The target is translation machinery-associated protein 16 homolog. The site on it is mostly helical, with a loop near the N-terminus, and its hydrophobic patches lie among many lysines and arginines.

Target sequence: MGNLKKNLEKLKHPNSRKTMTLAKKLKKSEKKDQSKLGTHIKQNLIGEKIMWFKERIPEECEVFDKEQTLKLIESYLSRFDEELEQIALKNSIGQRKNRQHASREDVINMTRKKEQDEFETCGIEIPDLMDPQQMNVLRNWNGELRFLQHFKLKRFTKKILM

The starting design is a 75-residue minibinder that meets the site with two helices: GDDDEDEELLRDMAELLEFLQRMMKEQIREFKRAERRGGGNPRKTSDMFDEFIEIMMLYLEIEDDYEEQMEELNQ

Structure prediction before any mutation:
């Protein structure tokens, strides 16, 4: 476990590190259950979304109001902006990694468009920052996936928060 | 040694990439089956698409890390 953690720290993407850890643990404890790996990967991705919000709520804030919720969602929706700027800079300078970044850039833009459309229509599904009980669940969550069932995720639209 | 652990990491990453490719192929088959049935519930179709996009993003992140580690090993 110590050596695994050091090797995984070389990886740039947090989801790469967490998914690799999960896959390794499942491989050791279970000899052939690939269907469980897929389920746990999906749960882990949900957990990473929830952790994103947990890491960005202030310790002193008991509950968010509409303005605070709107601002945090807008921050979430724009989380790829810096990476897109780096990709654009690399494309303007050279061509060495153009193919490697083209697929990722496409998926990032699909994600941004999809999430923006959701926020403007049916709502983006996140922890309920406006419910004191759910805020307490979020604040006290230690990142373990077995406790994901304690969250009652809520869809927020731009219209509701304005 | 350290070289053995780096090679094991790369091997584990390659296995995970192959697994994610299989997941995405099965998700595509599921989309095609749902399309033949006349679309069904739009909410479920949107959820299926969201899930596919998330898996694809994860695949690309691991692929990016894999290629970077391969470059470091070859340098």
């Amino acid at each position: 476990m110590g050596n695994l953690k050091k090797n995984l720290e070389k990886l740039k993407h947090p989801n790469s590190r967490k998914t690799m850890t999960l896959a390794k643990k499942l491989k050791k404890s279970e000899k052939k259950d690939q269907s469980k790996l897929g389920t746990h990967i999906k749960q882990n991705l949900i957990g990473e979304k929830i952790m994103w919000f947990k890491e960005r709520i202030p310790e002193e804030c008991e509950v968010f109001d509409k303005e605070q919720t709107l601002k945090l969602i807008e921050s979430y929706l724009s989380r790829f902006d810096e990476e897109l700027e780096q990709i654009a800079l690399k494309n303007s300078i050279g061509q060495r990694k153009n193919r490697q970044h083209a697929s990722r850039e496409d998926v990032i833009n699909m994600t941004r468009k999809k999430e923006q459309d959701e926020f403007e229509t049916c709502g983006i599904e996140i922890p309920d920052l406006m419910d004191p009980q759910q805020m307490n669940v979020l604040r006290n969550w230690n990142g373990e996936l077995r406790f994901l069932q304690h969250f009652k995720l809520k869809r927020f639209t731009k219209k509701i928060l304005m | 040694g350290d070289d053995d652990e780096d090679e094991e990491l790369l091997r584990d990453m390659a296995e995970l990439l192959e697994f994610l490719q299989r997941m995405m192929k099965e998700q595509i088959r599921e989309f095609k089956r749902a399309e033949r049935r006349g679309g069904g519930n739009p909410r479920k179709t949107s959820d299926m698409f969201d899930e596919f996009i998330e898996i694809m993003m994860l695949y690309l992140e691991i692929e990016d890390d894999y290629e970077e580690q391969m470059e470091e090993l070859n340098q």

Every structure here, and every gain, loss or lack of effect, is estimated by computation rather than measured. Each mutant carries substitutions in the binder and is made from, and compared with, the best design so far, the incumbent.

What happens with Leu20 to Trp, Met56 to Trp and Leu58 to Ser? The mutant ranks far lower, and the starting design stays. In that design, Leu20 on helix 1 grazes target Ile41, while on helix 2 Met56 rests on target Val107 and Leu58 on target Asn15 and Thr19. The mutant cannot be placed reliably. Crowding by the tryptophans and lost leucine packing are both plausible causes.

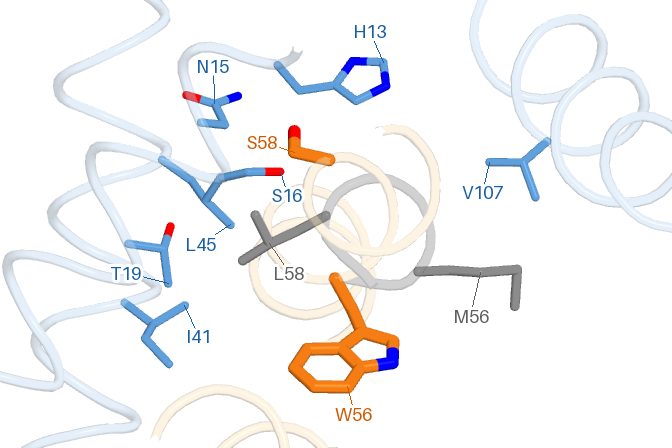
Leu58 to Ser and Met56 to Trp, overlaid on the earlier pose near target Asn15, Thr19 and Val107, with old side chains gray, new ones orange and target residues blue. Throughout, dashed lines are the polar contacts of just the one model drawn; only those that persist from model to model count as bonds in the text.

How do Glu5 to Phe, Asp6 to Asn and Glu54 to Pro fare? They are predicted to be strongly deleterious. The incumbent's Asp6 forms a salt bridge with target Lys10, which a neutral amide cannot replace. Its Glu5 only skims target Asn3 and Asn7, as Glu54 does target Leu45. No dependable pose emerges, but proline, lacking a backbone amide hydrogen, may well disrupt the middle of helix 2.

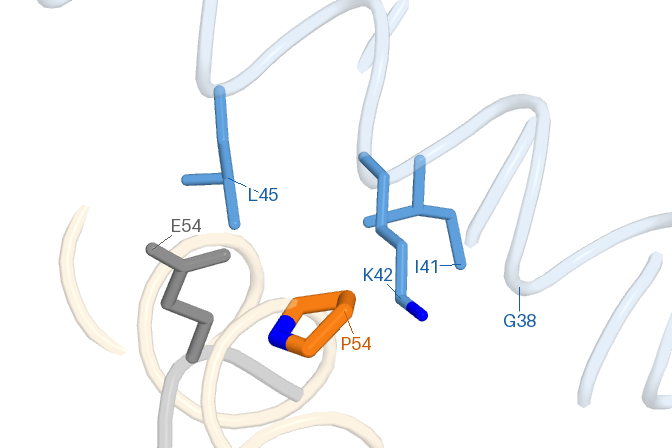
Glu54 to Pro, with target Gly38, Ile41, Lys42 and Leu45.

What about Ser46 to Phe, Asp47 to Arg and Met57 to Phe, all on helix 2? This mutant ranks higher and becomes the incumbent. Where serine hardly reaches target Lys114 and Glu118, Phe46 lies against both, plus Asp117 and Cys122. Arg47 gains a salt bridge to target Glu125, though it sits near the like charge of target Arg155. Phe57 keeps methionine's contacts with target Phe80, Val107 and Ile108 and adds Arg104. The rings probably cover the surface more fully, but the credit belongs to the set.

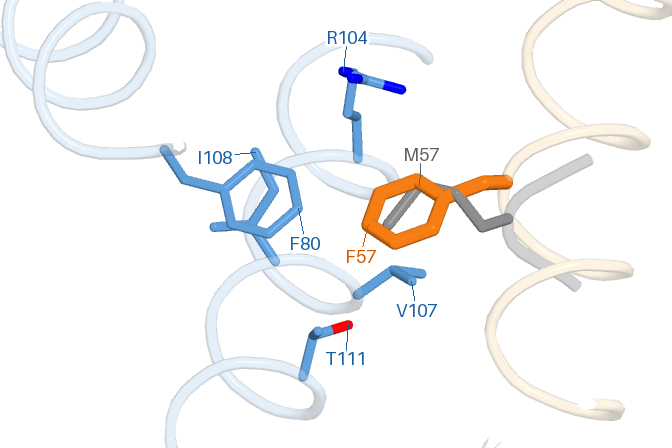
Met57 to Phe among target Phe80, Arg104, Val107, Ile108 and Thr111.

Does Asp65 to Gln make a difference? It is predicted to be deleterious and is dropped. Late in helix 2, Asp65 nestles against target Leu11 and His13 and hydrogen-bonds to the target's Ser16 and the backbone of Lys12 and His13. Glutamine holds on to Ser16 alone, and the binder shifts, taking its Met13 away from target Leu11. A short carboxylate suits a loop's backbone amides, and the longer side chain may not fit the same space.

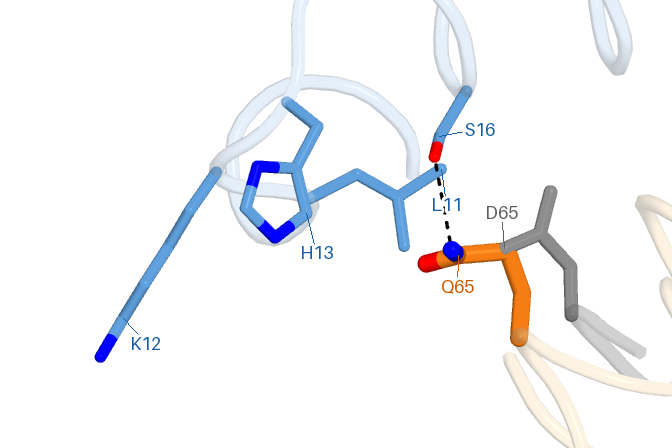
Asp65 to Gln beside target Leu11, Lys12, His13 and Ser16.

Where do Phe19 to Leu and Leu60 to Lys leave the design? It ranks lower than the incumbent. On helix 1, Phe19 spans target Gln34, Leu37, Gly38 and Ile41, whereas the smaller leucine gives up the latter pair and picks up Asp33. On helix 2, Lys60 hydrogen-bonds to target Ser103 but loses leucine's packing on target Arg104 and the backbone hydrogen bond to target Gln100. Reduced nonpolar coverage at either position could be responsible.

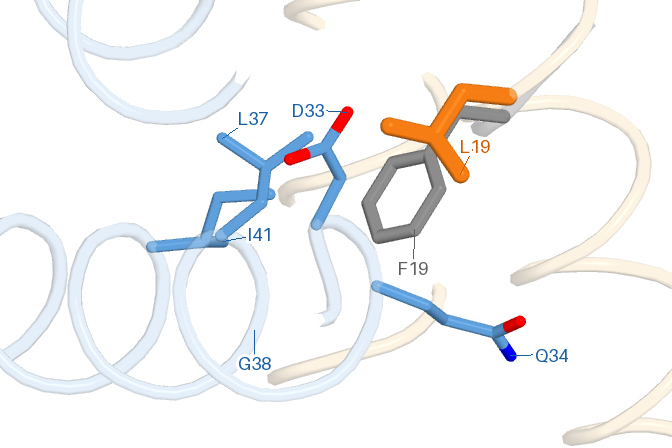
Phe19 to Leu, with target Asp33, Gln34, Leu37, Gly38 and Ile41.

What follows from Phe46 to Ile, Leu58 to Met and Asp64 to Asn? The predicted effect is strongly deleterious, leaving no trustworthy pose. The mutant removes the ring lying between target Lys114 and Cys122, puts a more flexible chain by target Asn15 and Thr19, and neutralizes a salt-bridge partner of target Lys12. Their separate contributions are unknown.

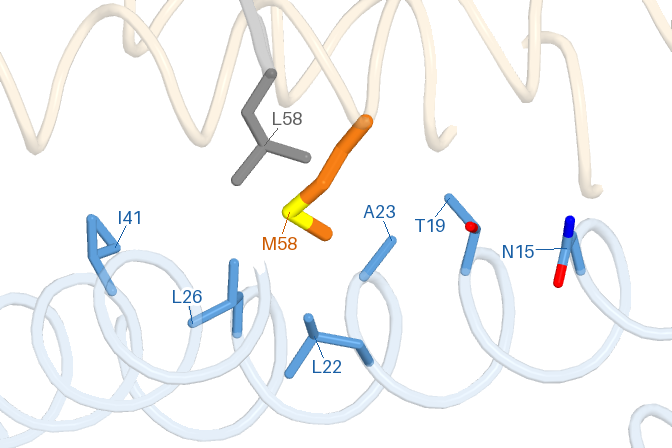
Leu58 to Met near target Asn15, Thr19, Leu22 and Ile41.

And Arg22 to Gln, Ile62 to Ser and Asp65 to Thr? Together they are predicted to be neutral, so the incumbent stays. Gln22 loses only a glancing contact with target Gln34, and position 62 moves from target Ser16 to Thr19. Thr65 abandons aspartate's loop bonds, instead hydrogen-bonding to target Thr19 and touching Ser16 and Met20. Losing the loop bonds is therefore not always costly, perhaps because these short hydroxyl side chains find compensating contacts.

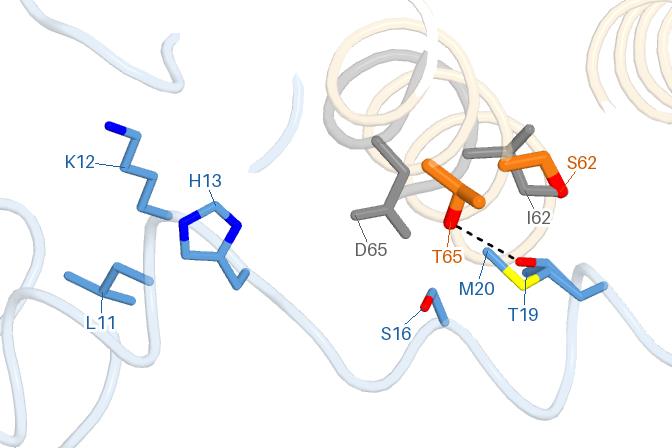
Asp65 to Thr and Ile62 to Ser, with target His13, Ser16, Thr19 and Met20.

What does Asp64 to Ser do alone? The ranking is essentially unchanged, and the substitution is not kept. Serine still touches target Gln100 but loses the salt bridge to target Lys12 and the hydrogen bond to target His13. The binder's Glu61 and Asp65 gain hydrogen bonds to that histidine, which may make up the difference.

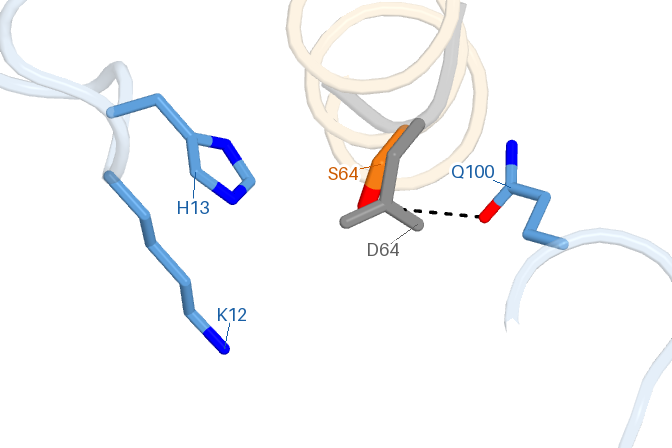
Asp64 to Ser beside target Lys12, His13 and Gln100.

How does the design respond to Arg43 to Pro and Glu54 to Gln? The pair is predicted to be beneficial and is carried forward. Pro43 stays against target Cys122 and trades an unfavorable charge pairing with target Arg155 for a backbone hydrogen bond to it. Gln54 stays against target Leu45 without putting a negative charge beside target Glu48. Both plausibly relieve repulsion. Proline is also generally easier to accommodate at the start of a helix, as here, than in its middle.

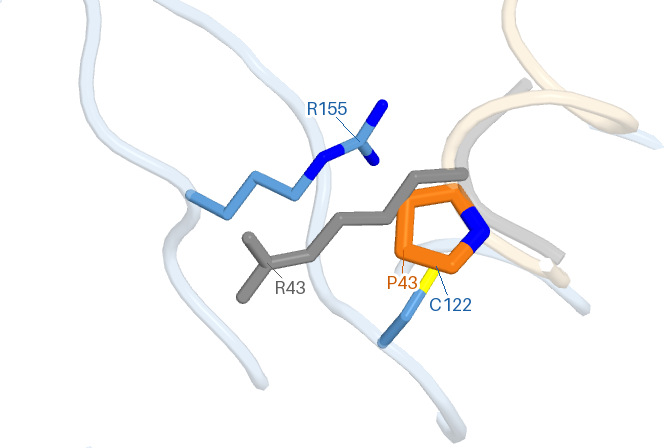
Arg43 to Pro, with target Cys122 and Arg155.

What comes of Met13 to Gln, Arg47 to Leu and Ile55 to Ala? This mutant ranks far lower and has no reliable placement. In the incumbent, Met13 leans on target Thr19, Arg47 pairs with target Glu125, and Ile55 lightly brushes target Lys42 and Leu45. Losing a salt bridge along with nonpolar surface on both helices may be too much at once.

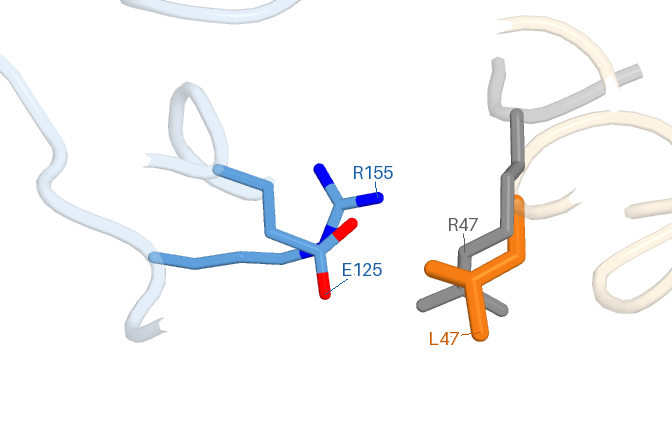
Arg47 to Leu, overlaid on the earlier pose near target Glu125 and Arg155.

Do Leu9 to Val and Glu67 to Arg move the ranking? Hardly: they are predicted to be neutral and are left behind. Leu9 on helix 1 sits against target Met20, which the shorter valine scarcely reaches. Arg67 finds target Gln100, where glutamate has no consistent partner. Either these outlying positions matter little or their effects cancel.

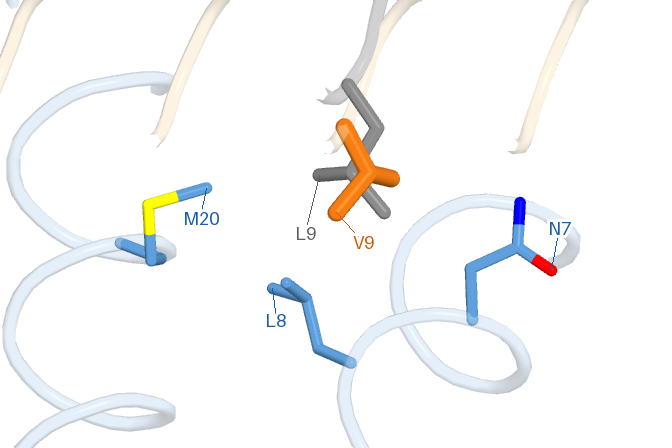
Leu9 to Val near target Asn7, Leu8 and Met20.

What is the effect of Glu15 to Ile with Ile62 to Asn? The mutant ranks far below the incumbent, with no credible pose. Beforehand, Glu15 merely skirts target Leu26 and Ile62 rests on target Thr19. These modest contacts do not explain so large a drop, especially as an earlier mutant tolerates serine at position 62.

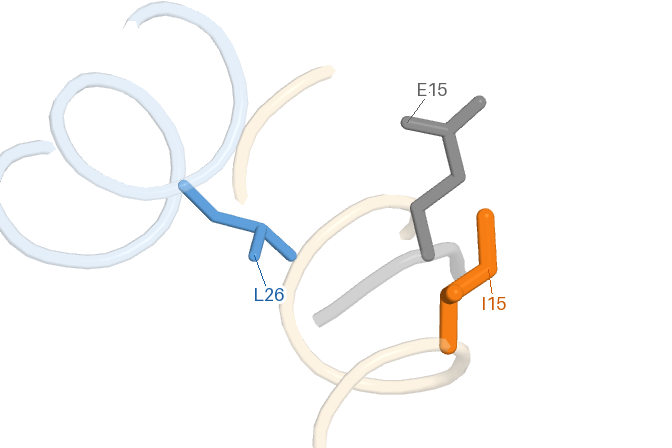
Glu15 to Ile, overlaid on the earlier pose beside target Leu26.

How about Ile53 to Leu? This single substitution is predicted to be beneficial and gives a new incumbent. Both isomers contact target Met110, Thr111 and Lys114, so the local partners do not explain the gain. Farther along helix 2, Glu61 adds a backbone hydrogen bond to target Ser16, Asp64 meets target Gln100, and Gln69 meets target Lys10. Leucine favors helices more than beta-branched isoleucine does, and may let this one seat better.

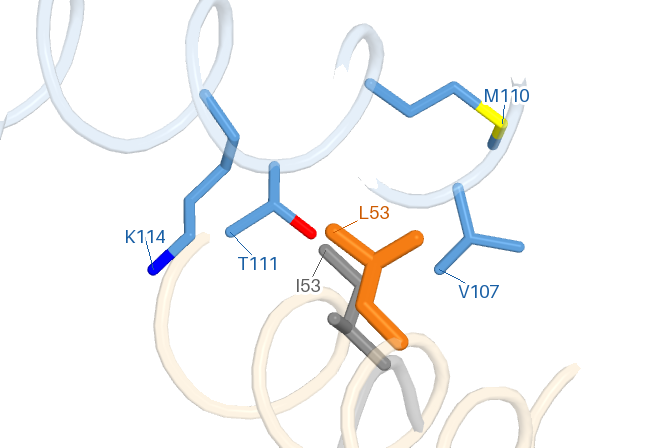
Ile53 to Leu among target Val107, Met110, Thr111 and Lys114.

What do Glu51 to Met, Asp65 to Gln and Glu67 to Asp do together? They are predicted to be strongly deleterious. Met51 exchanges a salt bridge with target Lys42 for packing on target Gly38 and Ile41, and the shorter Asp67 loses the bridge to target Arg99. Gln65 again keeps only target Ser16, and again the binder shifts. Since that substitution ranks lower by itself, it probably contributes, and the lost charge pairs may deepen the fall.

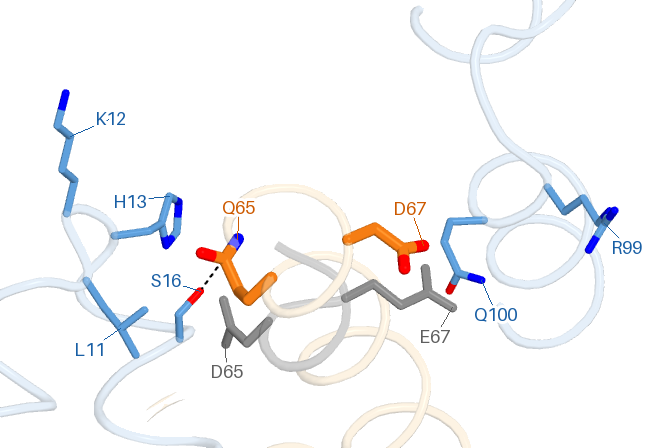
Asp65 to Gln and Glu67 to Asp, with target Lys12, His13, Ser16 and Arg99.

How do Leu60 to Tyr and Glu61 to Gln compare with the incumbent? The mutant ranks lower. Tyr60 keeps target Ser103 but swaps Arg104 for Val107. Gln61 touches target Asn15, giving up glutamate's contacts with target His13 and Ser16 and its salt bridge to Arg104. Both substitutions let go of that arginine, a plausible reason for the decline.

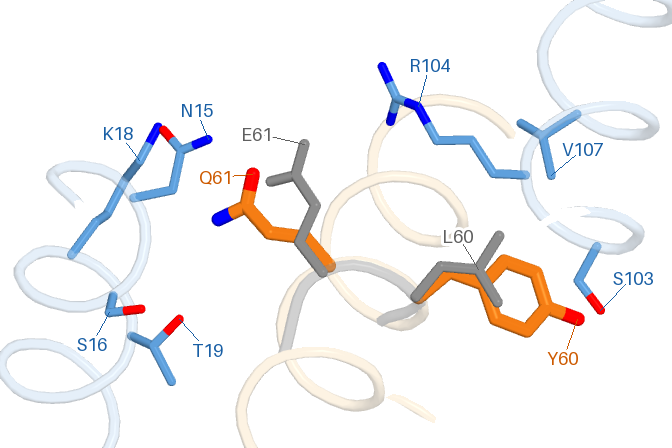
Glu61 to Gln and Leu60 to Tyr near target Asn15, Ser16, Ser103, Arg104 and Val107.

Does Glu68 to Asp matter? It is predicted to be neutral, and the incumbent stands. The shorter acid still pairs with target Lys12, although binder Gln69 slips off target Lys10. Charge may count for more than reach here, since lysine is flexible.

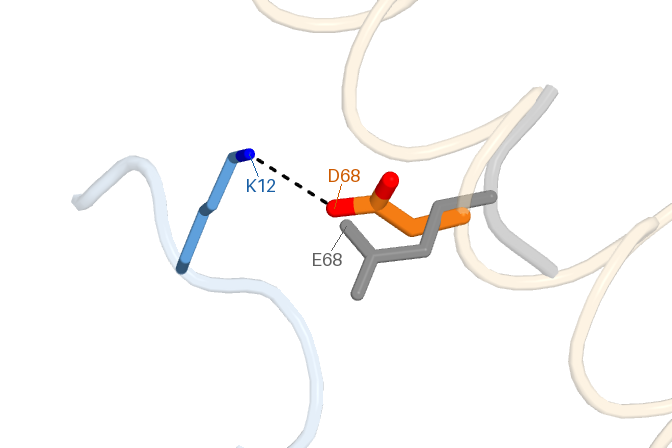
Glu68 to Asp beside target Lys12.

The best design overall combines Arg43 to Pro, Ser46 to Phe, Asp47 to Arg, Ile53 to Leu, Glu54 to Gln and Met57 to Phe. It ranks far higher than the start, and its interface is predicted with confidence.

Final sequence: GDDDEDEELLRDMAELLEFLQRMMKEQIREFKRAERRGGGNPPKTFRMFDEFLQIMFLYLEIEDDYEEQMEELNQ

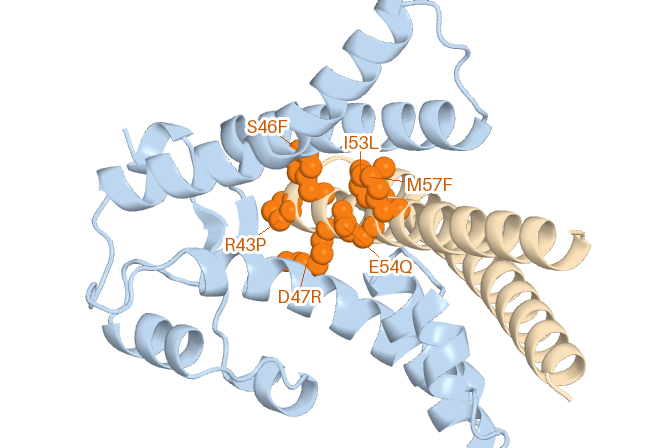
The whole final complex, with the target pale blue, the binder pale orange and side chains that differ from the start as orange spheres.

What does this target want from a binder? The predictions favor a well-packed nonpolar face on helix 2: Phe46 by target Lys114 and Cys122, Leu53 by target Met110 and Thr111, and Phe57 by target Phe80 and Val107. Of these, only Leu53 shows its benefit in isolation. On helix 1, Met13, Leu16, Phe19 and Met23 supply the main modelled packing.

Around these contacts, the predictions favor matched charges. Binder Glu51 and Glu61 face target Lys42 and Arg104, binder Arg47 faces target Glu125, and uncharged Pro43 and Gln54 avoid repulsion. Position 65 suits a short polar side chain, with aspartate bonding to the target loop, while positions 64 and 68 accept serine and aspartate respectively.

The clearest thing to avoid is glutamine at 65. On the weaker evidence of combined substitutions, the predictions also disfavor proline in the middle of helix 2, smaller side chains at 19 and 46, replacing Leu58 or Leu60, and neutralizing the acids at 51 and 61.